Substitutions in a nanobody designed against CorA

The target is the magnesium and cobalt transport protein CorA from Chitinophagaceae, possibly a single domain of it.

Target sequence: MFEKNDKRRLYWLIDQYFSKQINGWTFCNEYYYSYSLEIKSDDLTDIEQSAFSELDKISSRYTDVEEDLIKYPGTYYNEEQLKQKILETKEKLQEQRRV

Starting nanobody, numbered sequentially like the target: QVQLQESGGGLVQAGDSLRLSCTTSGSTFNINNRGWFRQAPGEEREFGASITADGRTDYADSVKGRFTISRDNAKNTVYLQMNSLKAEDTAVYYCAAGRGPFLISESRYDYWGQGTQVTVSS

Predicted starting complex, target first:
């Protein structure tokens, strides 16, 4: 388990999500506590900052409550949208490692 | 246990300003988001404003530009500055606390205060 201020925690949360060890709601909460509250932007590469900031836009508006999607169209994202963005983030970070 | 206490409500005239405060006590581990909701007589409780621990805010369209949410994390207090008050702002105002990420749906707030009455006479 990584500390909340360790950027490796963001990678670990992505792995936990795809291995189904945590659900979307837990991912979004724990991501918020690391990315938004604890991790310093200076500790992130330009690619990491870009990928994680794009993920934050989706994860901060995730809901598993259907009423939210109906009542606030265009404001919230469902599980499939979250999953797709997490996958895009993972792929973008893997491209960083190749260079 | 998280407990929330609102204060600062009262009777004011249309056009007046009022500042609400909400102080949090108890364990707040991972309970970092704060919101203000309101309920007029005979109405459903509705979202007013919210703020994350890192300072991001959101507002209902009906109060945007007139209300400002802010927080002082050292005092465990969140504020709602209400300017240019209207009769339709008359309601019981509830402070709420929940886990991140930031959300406007009341279903995302686990802890609620008892409410403070704001009455705006025309």
């Amino acid at each position: 388990m990584f500390e909340k201020n360790d950027k490796r925690r963001l990678y670990w949360l992505i792995d936990q999500y795809f291995s189904k060890q945590i659900n979307g709601w837990t991912f979004c909460n724990e991501y918020y506590y690391s990315y938004s509250l604890e991790i310093k932007s200076d500790d992130l590469t330009d690619i990491e900052q870009s990928a994680f900031s794009e993920l934050d836009k989706i994860s901060s508006r995730y809901t598993d409550v259907e009423e939210d999607l109906i009542k606030y169209p265009g404001t919230y994202y469902n599980e499939e949208q979250l999953k797709q963005k997490i996958l895009e983030t993972k792929e973008k970070l893997q491209e960083q490692r190749r260079v | 246990q998280v407990q929330l206490q609102e204060s600062g409500g009262g009777l004011v005239q249309a056009g007046d300003s009022l500042r609400l405060s909400c102080t949090t006590s108890g364990s707040t581990f991972n309970i970092n988001n704060r919101g203000w909701f309101r309920q007029a007589p005979g109405e459903e409780r509705e979202f007013g404003a919210s703020i994350t621990a890192d300072g991001r805010t959101d507002y209902a369209d009906s109060v945007k530009g007139r209300f400002t949410i802010s927080r002082d994390n050292a005092k465990n207090t969140v504020y709602l500055q209400m300017n240019s008050l209207k009769a339709e702002d008359t309601a019981v105002y509830y402070c709420a606390a929940g886990r991140g990420p930031f959300l406007i749906s009341e279903s995302r707030y686990d802890y609620w205060g008892q409410g403070t009455q704001v009455t705006v006479s025309s």

All structures and binding effects described here are computed, and none has been measured.

The N30V+D54M+P101M variant is predicted to bind less strongly than the starting design. In that design, N30 in CDR1 hydrogen-bonds to target K4 and Y33, D54 in CDR2 touches target L37, and P101 in CDR3 rests against target C28, N29, Y32 and S60. The variant has no reliable bound model, so the loss cannot be traced to one site.

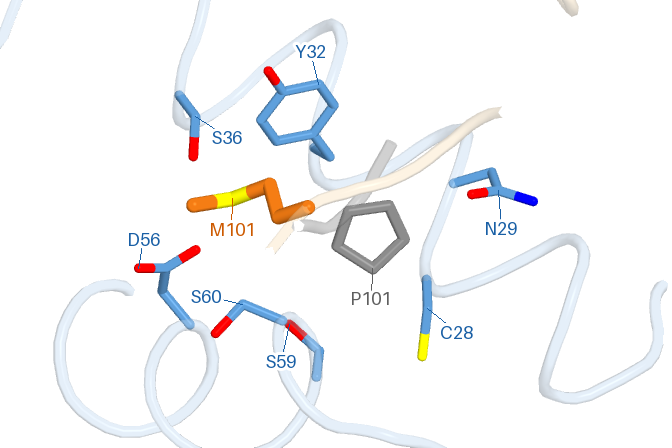
P101M beside target C28, N29, Y32 and S60, with the old side chain gray, the new one orange and target residues blue. In every panel, a dashed line is a polar contact in that particular model; the text follows the consensus of the predictions, so the two can differ.

For D54A+R56F+P101F, the predicted effect is unfavorable, and the binding mode is uncertain. Phenylalanine cannot make the salt bridge from binder R56 to target D56, and its ring may crowd the site occupied by P101.

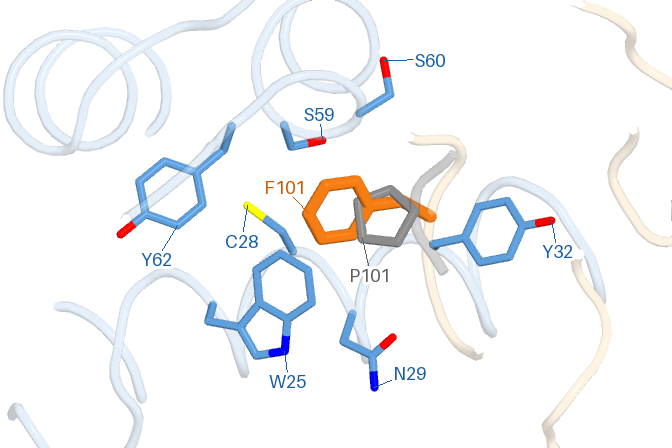
P101F with target C28, N29, Y32 and S60.

N30R+R99F+I104M hurts predicted binding and gives no dependable complex. It alters N30, the CDR3 residue R99, which only grazes target W25, N29 and Y33, and I104, which lies against target Y72 and Y76. A flexible methionine may fit those rings less well, although its effect is not isolated.

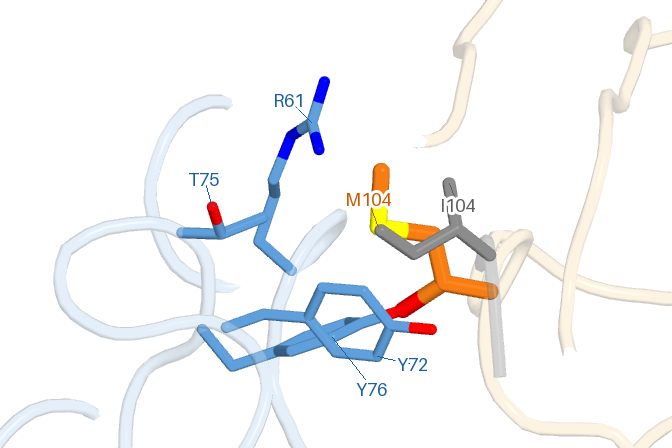
I104M with target Y72, T75 and Y76.

The T52S+R99L variant is expected to lose affinity, and its placement is unresolved. Binder T52 in CDR2 only brushes target Y32, and R99 is similarly peripheral, so the contacts do not explain the result.

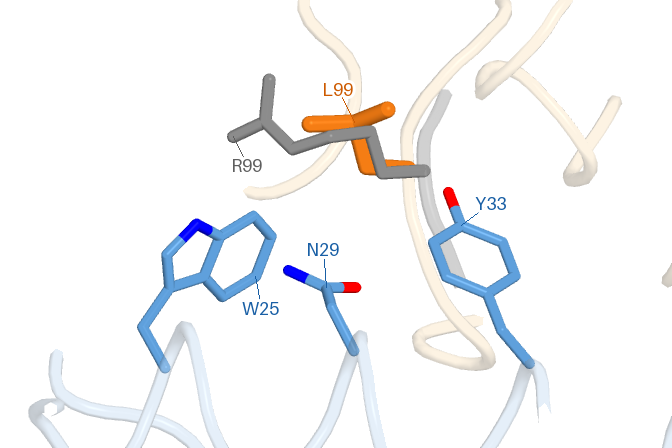
R99L with target W25, N29 and Y33.

D54S+R99A is also modelled to bind more weakly, without a trustworthy orientation. Aromatic, aliphatic and small replacements of binder R99 have now all accompanied losses. The arginine may support CDR3 or complement the acidic target, but it is never changed alone.

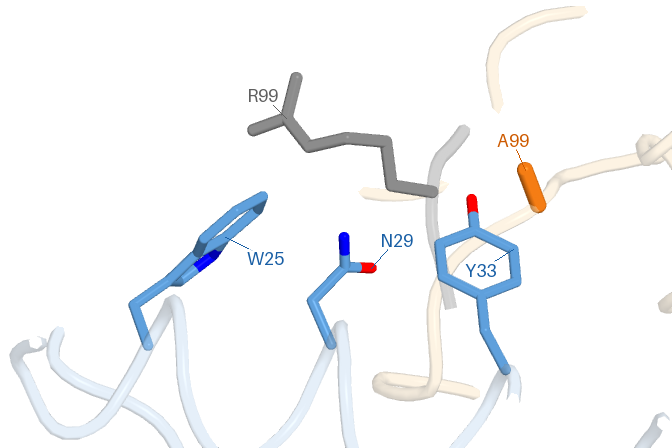
R99A with target W25, N29 and Y33.

For L103Y, the computed effect is favorable, and the variant replaces the starting design as the current lead. Leucine at this CDR3 position packs against target W25 and Y76, whereas tyrosine hydrogen-bonds to target N29. The polar contact plausibly outweighs the lost packing, which includes that of binder P101 on target C28.

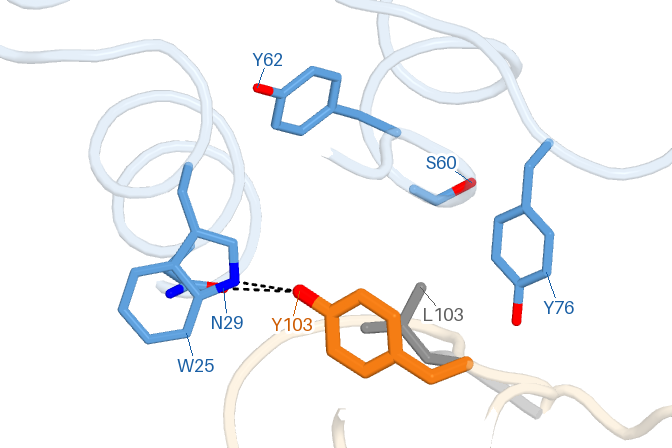
L103Y with target W25, N29 and Y76.

R56K+G100L+R108S sharply reduces predicted binding and leaves no reliable bound model. In the current lead, R56 bonds to target S36 and D56, G100 sits near target N29, Y32 and Y33, and R108 in CDR3 packs on target W25 while pairing with target D64. Serine cannot form that salt bridge, lysine offers fewer hydrogen-bonding directions than arginine, and leucine may strain the loop.

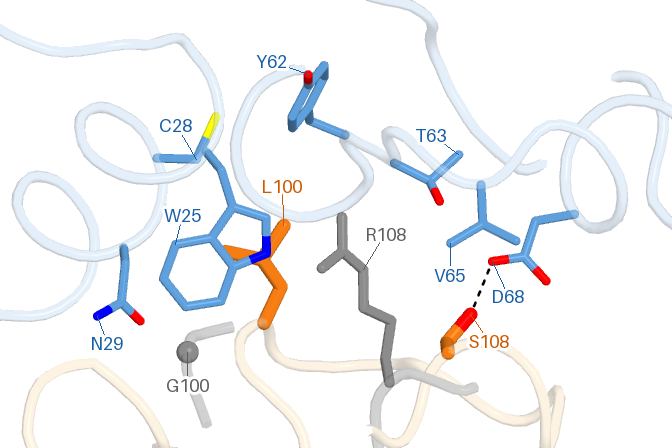
G100L and R108S with target W25, N29 and V65.

The P101L+F102S+I104F variant is expected to gain affinity and becomes the current lead. L101 keeps the proline's contacts and regains target C28, while S102 gives up most of the packing on target R61. F104 retains target Y72, Y76 and the backbone hydrogen bond to Y76, and also reaches target T75. CDR2 gains packing on target Y32 and L37. Broader nonpolar contact probably helps, though no single substitution can be credited.

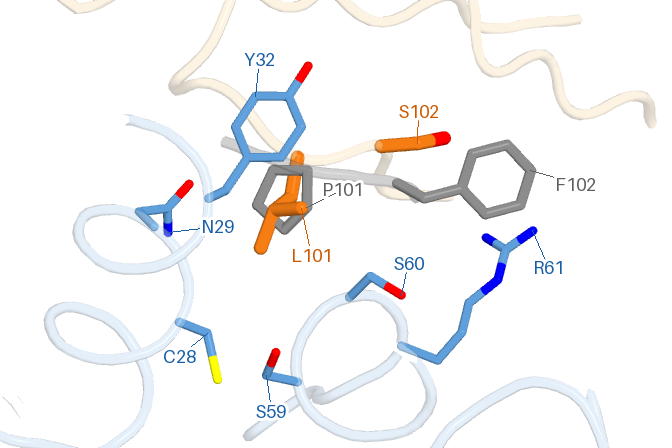
P101L and F102S with target C28, N29, Y32, S60 and R61.

D54N+R56S+F104I is predicted to bind far less strongly than the current lead, with no credible complex. It changes D54, now hydrogen-bonded to target Y32, removes the charge that pairs with target D56, and takes away the F104 ring. Isoleucine at 104 supports an interface in earlier designs, so the CDR2 changes are the likelier cause.

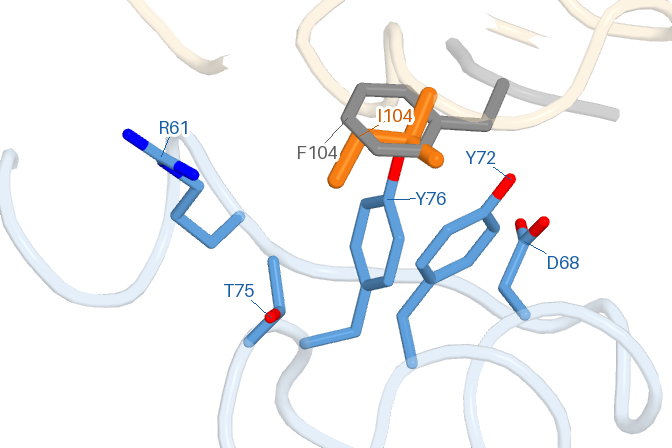
F104I with target Y72, T75 and Y76.

For A53T, the predicted effect is unfavorable. Threonine in CDR2 touches target L37 as alanine does, and binder N32 gains packing on target Y32, but binder N30 loses its contacts with target K4 and Y33. The branched, polar side chain may suit the spot beside L37 poorly.

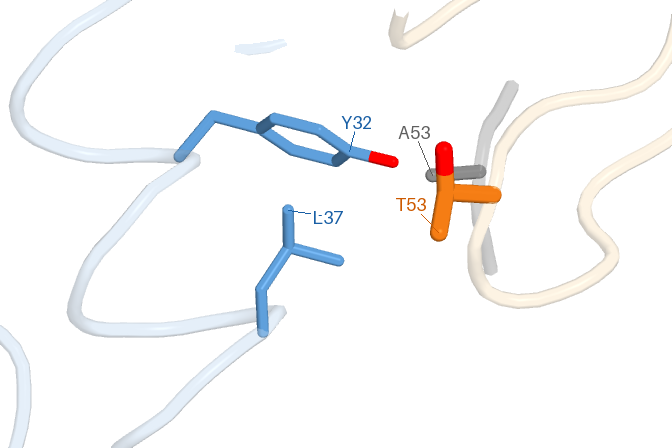
A53T with target Y32 and L37.

N30Q+S105D greatly weakens computed binding, and its position on the target is uncertain. Glutamine lengthens the binder side chain that reaches target K4. S105 in CDR3 lies close to target V65 and D68, where an aspartate could meet charge repulsion.

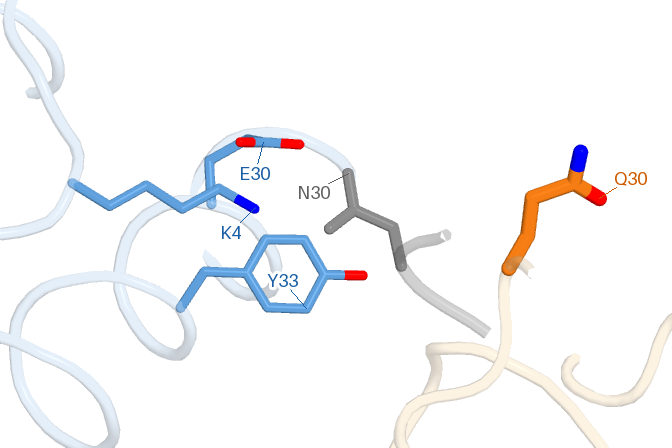
N30Q with target K4, E30 and Y33, the variant overlaid on the earlier design's pose.

The N32I+A53P variant is expected to gain affinity and is carried forward. Binder N32 in CDR1 only skims target Y33, and I32 has no persistent contact. P53 keeps target L37 and adds packing on target Y32, which may suit its compact nonpolar ring. Binder N30 loses the same contacts as with A53T, so that loss alone does not decide the outcome.

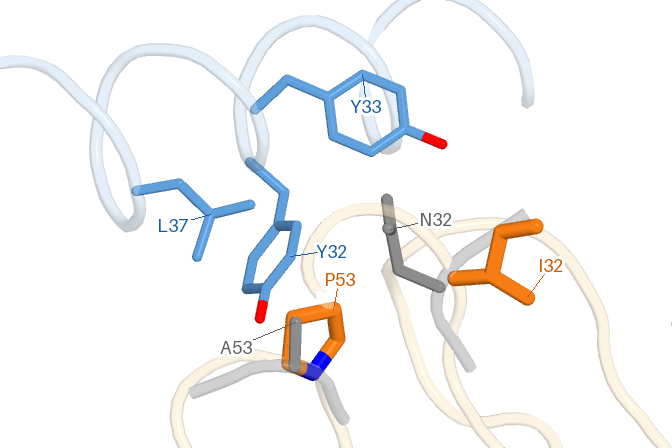
A53P and N32I with target Y32, Y33 and L37.

D58E+G100N+S102Q is modelled to bind much more weakly than the current lead. In CDR2, E58 preserves the salt bridge to target R61, while Q102 makes only glancing contact. N100 trades the glycine's backbone hydrogen bond to target Y33 for contacts with target W25 and N29, and binder R99 and L101 lose their packing on target N29. Although binder I32 and Y103 also gain contacts, a side chain at 100 may displace the loop unfavorably.

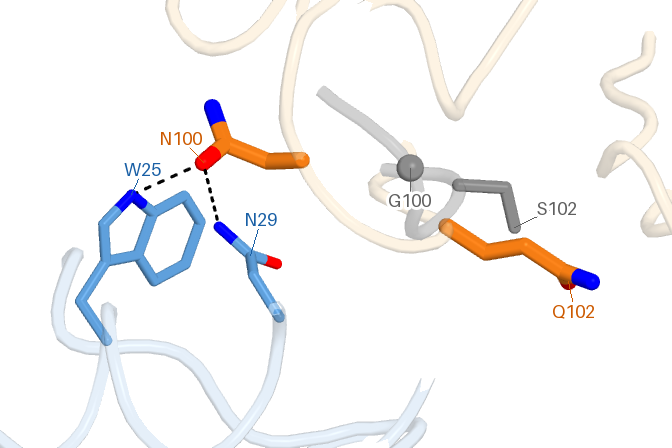
G100N and S102Q with target W25 and N29, the earlier binder overlaid on the new pose.

For P53Q+F104K, the computed effect is strongly unfavorable. Q53 contacts target Y32 but leaves L37. K104 keeps target Y72 and the backbone bond to Y76 but no longer packs on T75 or Y76. Binder I32 gains contacts while R56, R99 and G100 lose some. Polar side chains appear to cover both nonpolar patches poorly.

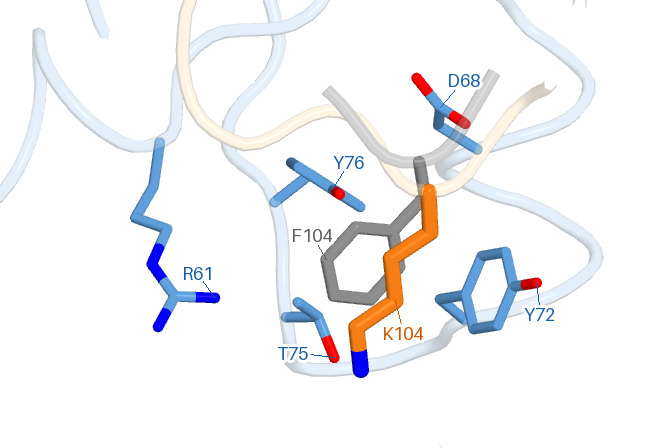
F104K with target Y72, T75 and Y76.

D54F+Y103R+F104Y severely hurts predicted binding and yields no dependable complex. Phenylalanine cannot make the side-chain hydrogen bond from binder D54 to target Y32. Arginine replaces Y103, which now rests on target W25, and may be repelled by nearby target R61. Y104 adds a hydroxyl at the target's tyrosine patch. These effects cannot be separated.

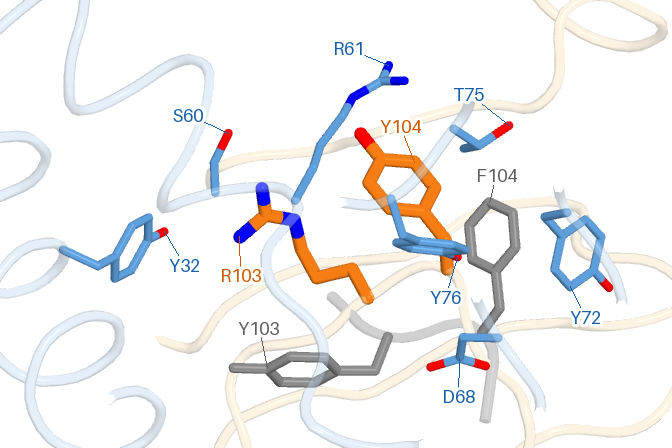
F104Y and Y103R with target R61, Y72, T75 and Y76.

The R34K+P53A+Y103L variant is expected to gain affinity and becomes the current lead. Neither arginine nor lysine at CDR1 position 34 steadily contacts the target. The restored A53 touches target L37 and forms a backbone hydrogen bond to target Y32, while the restored L103 packs on target R61 and Y76. Binder I32 now lies against target Y32 and Y33, and N30 regains its backbone bond to Y33, although binder D54, R56 and R99 lose some packing. Since both restored residues were earlier replaced in improved variants, the preferences at 53 and 103 probably depend on the surrounding sequence.

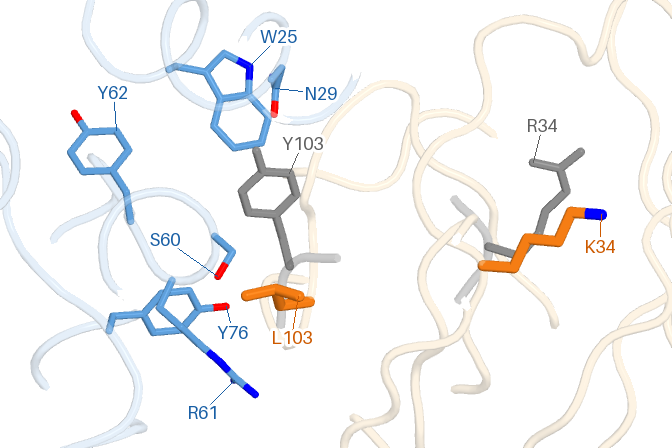
Y103L and R34K with target W25, R61 and Y76.

R56L+G100T+R108I is predicted to bind far less strongly, with no reliable bound model. It removes the binder's salt bridges to target D56 and D64, along with the hydrogen bonds from R56 to target S36 and S60. Nonpolar side chains cannot replace these, and a branched residue at 100 may further restrict CDR3.

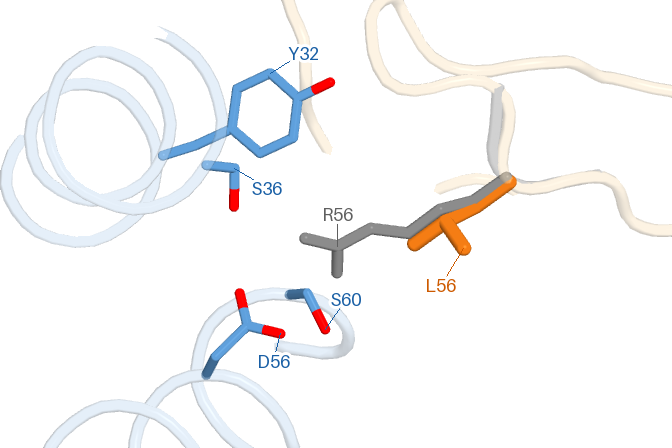
R56L with target Y32, S36, D56 and S60, the variant overlaid on the earlier design's pose.

The best design overall differs from the start by N32I+R34K+P101L+F102S+I104F. It has a confidently modelled interface and is predicted to bind far more strongly than the starting design.

Best design: QVQLQESGGGLVQAGDSLRLSCTTSGSTFNIINKGWFRQAPGEEREFGASITADGRTDYADSVKGRFTISRDNAKNTVYLQMNSLKAEDTAVYYCAAGRGLSLFSESRYDYWGQGTQVTVSS

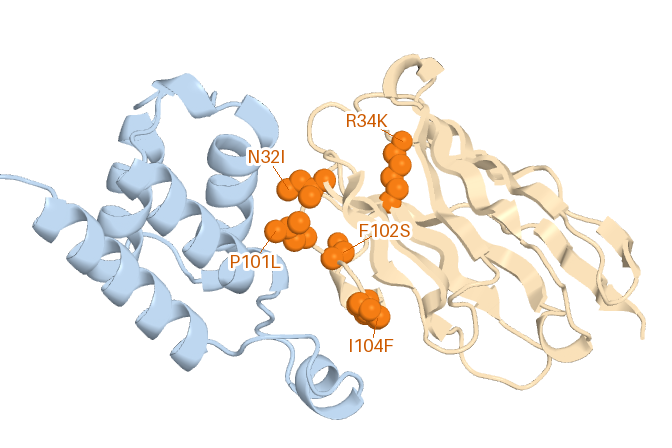
The final complex, with the target pale blue, the binder pale orange and side chains that differ from the start as orange spheres.

Against this target, the predictions favor nonpolar packing bordered by complementary charges. Binder L101 covers target Y32 and S60, F104 covers target Y72, T75 and Y76, and L103 lies on target R61 and Y76, with tyrosine workable at 103 in some backgrounds. Binder I32 packs on target Y32 and Y33, and a compact nonpolar residue at 53 meets target L37. The favored charges are arginines at binder positions 56 and 108, facing target D56 and D64, and aspartate at 58, facing target R61. Binder D54 hydrogen-bonds to target Y32 and S105 to target D68, while backbone bonds tie CDR3 to target N29 and Y76.

The predictions disfavor polar side chains at binder position 53, lysine at 104, an acid at 105, any tested replacement of G100, and changes to N30, D54, R56, R99 or R108. Apart from A53T, this evidence comes from combined substitutions, so each individual preference remains an inference.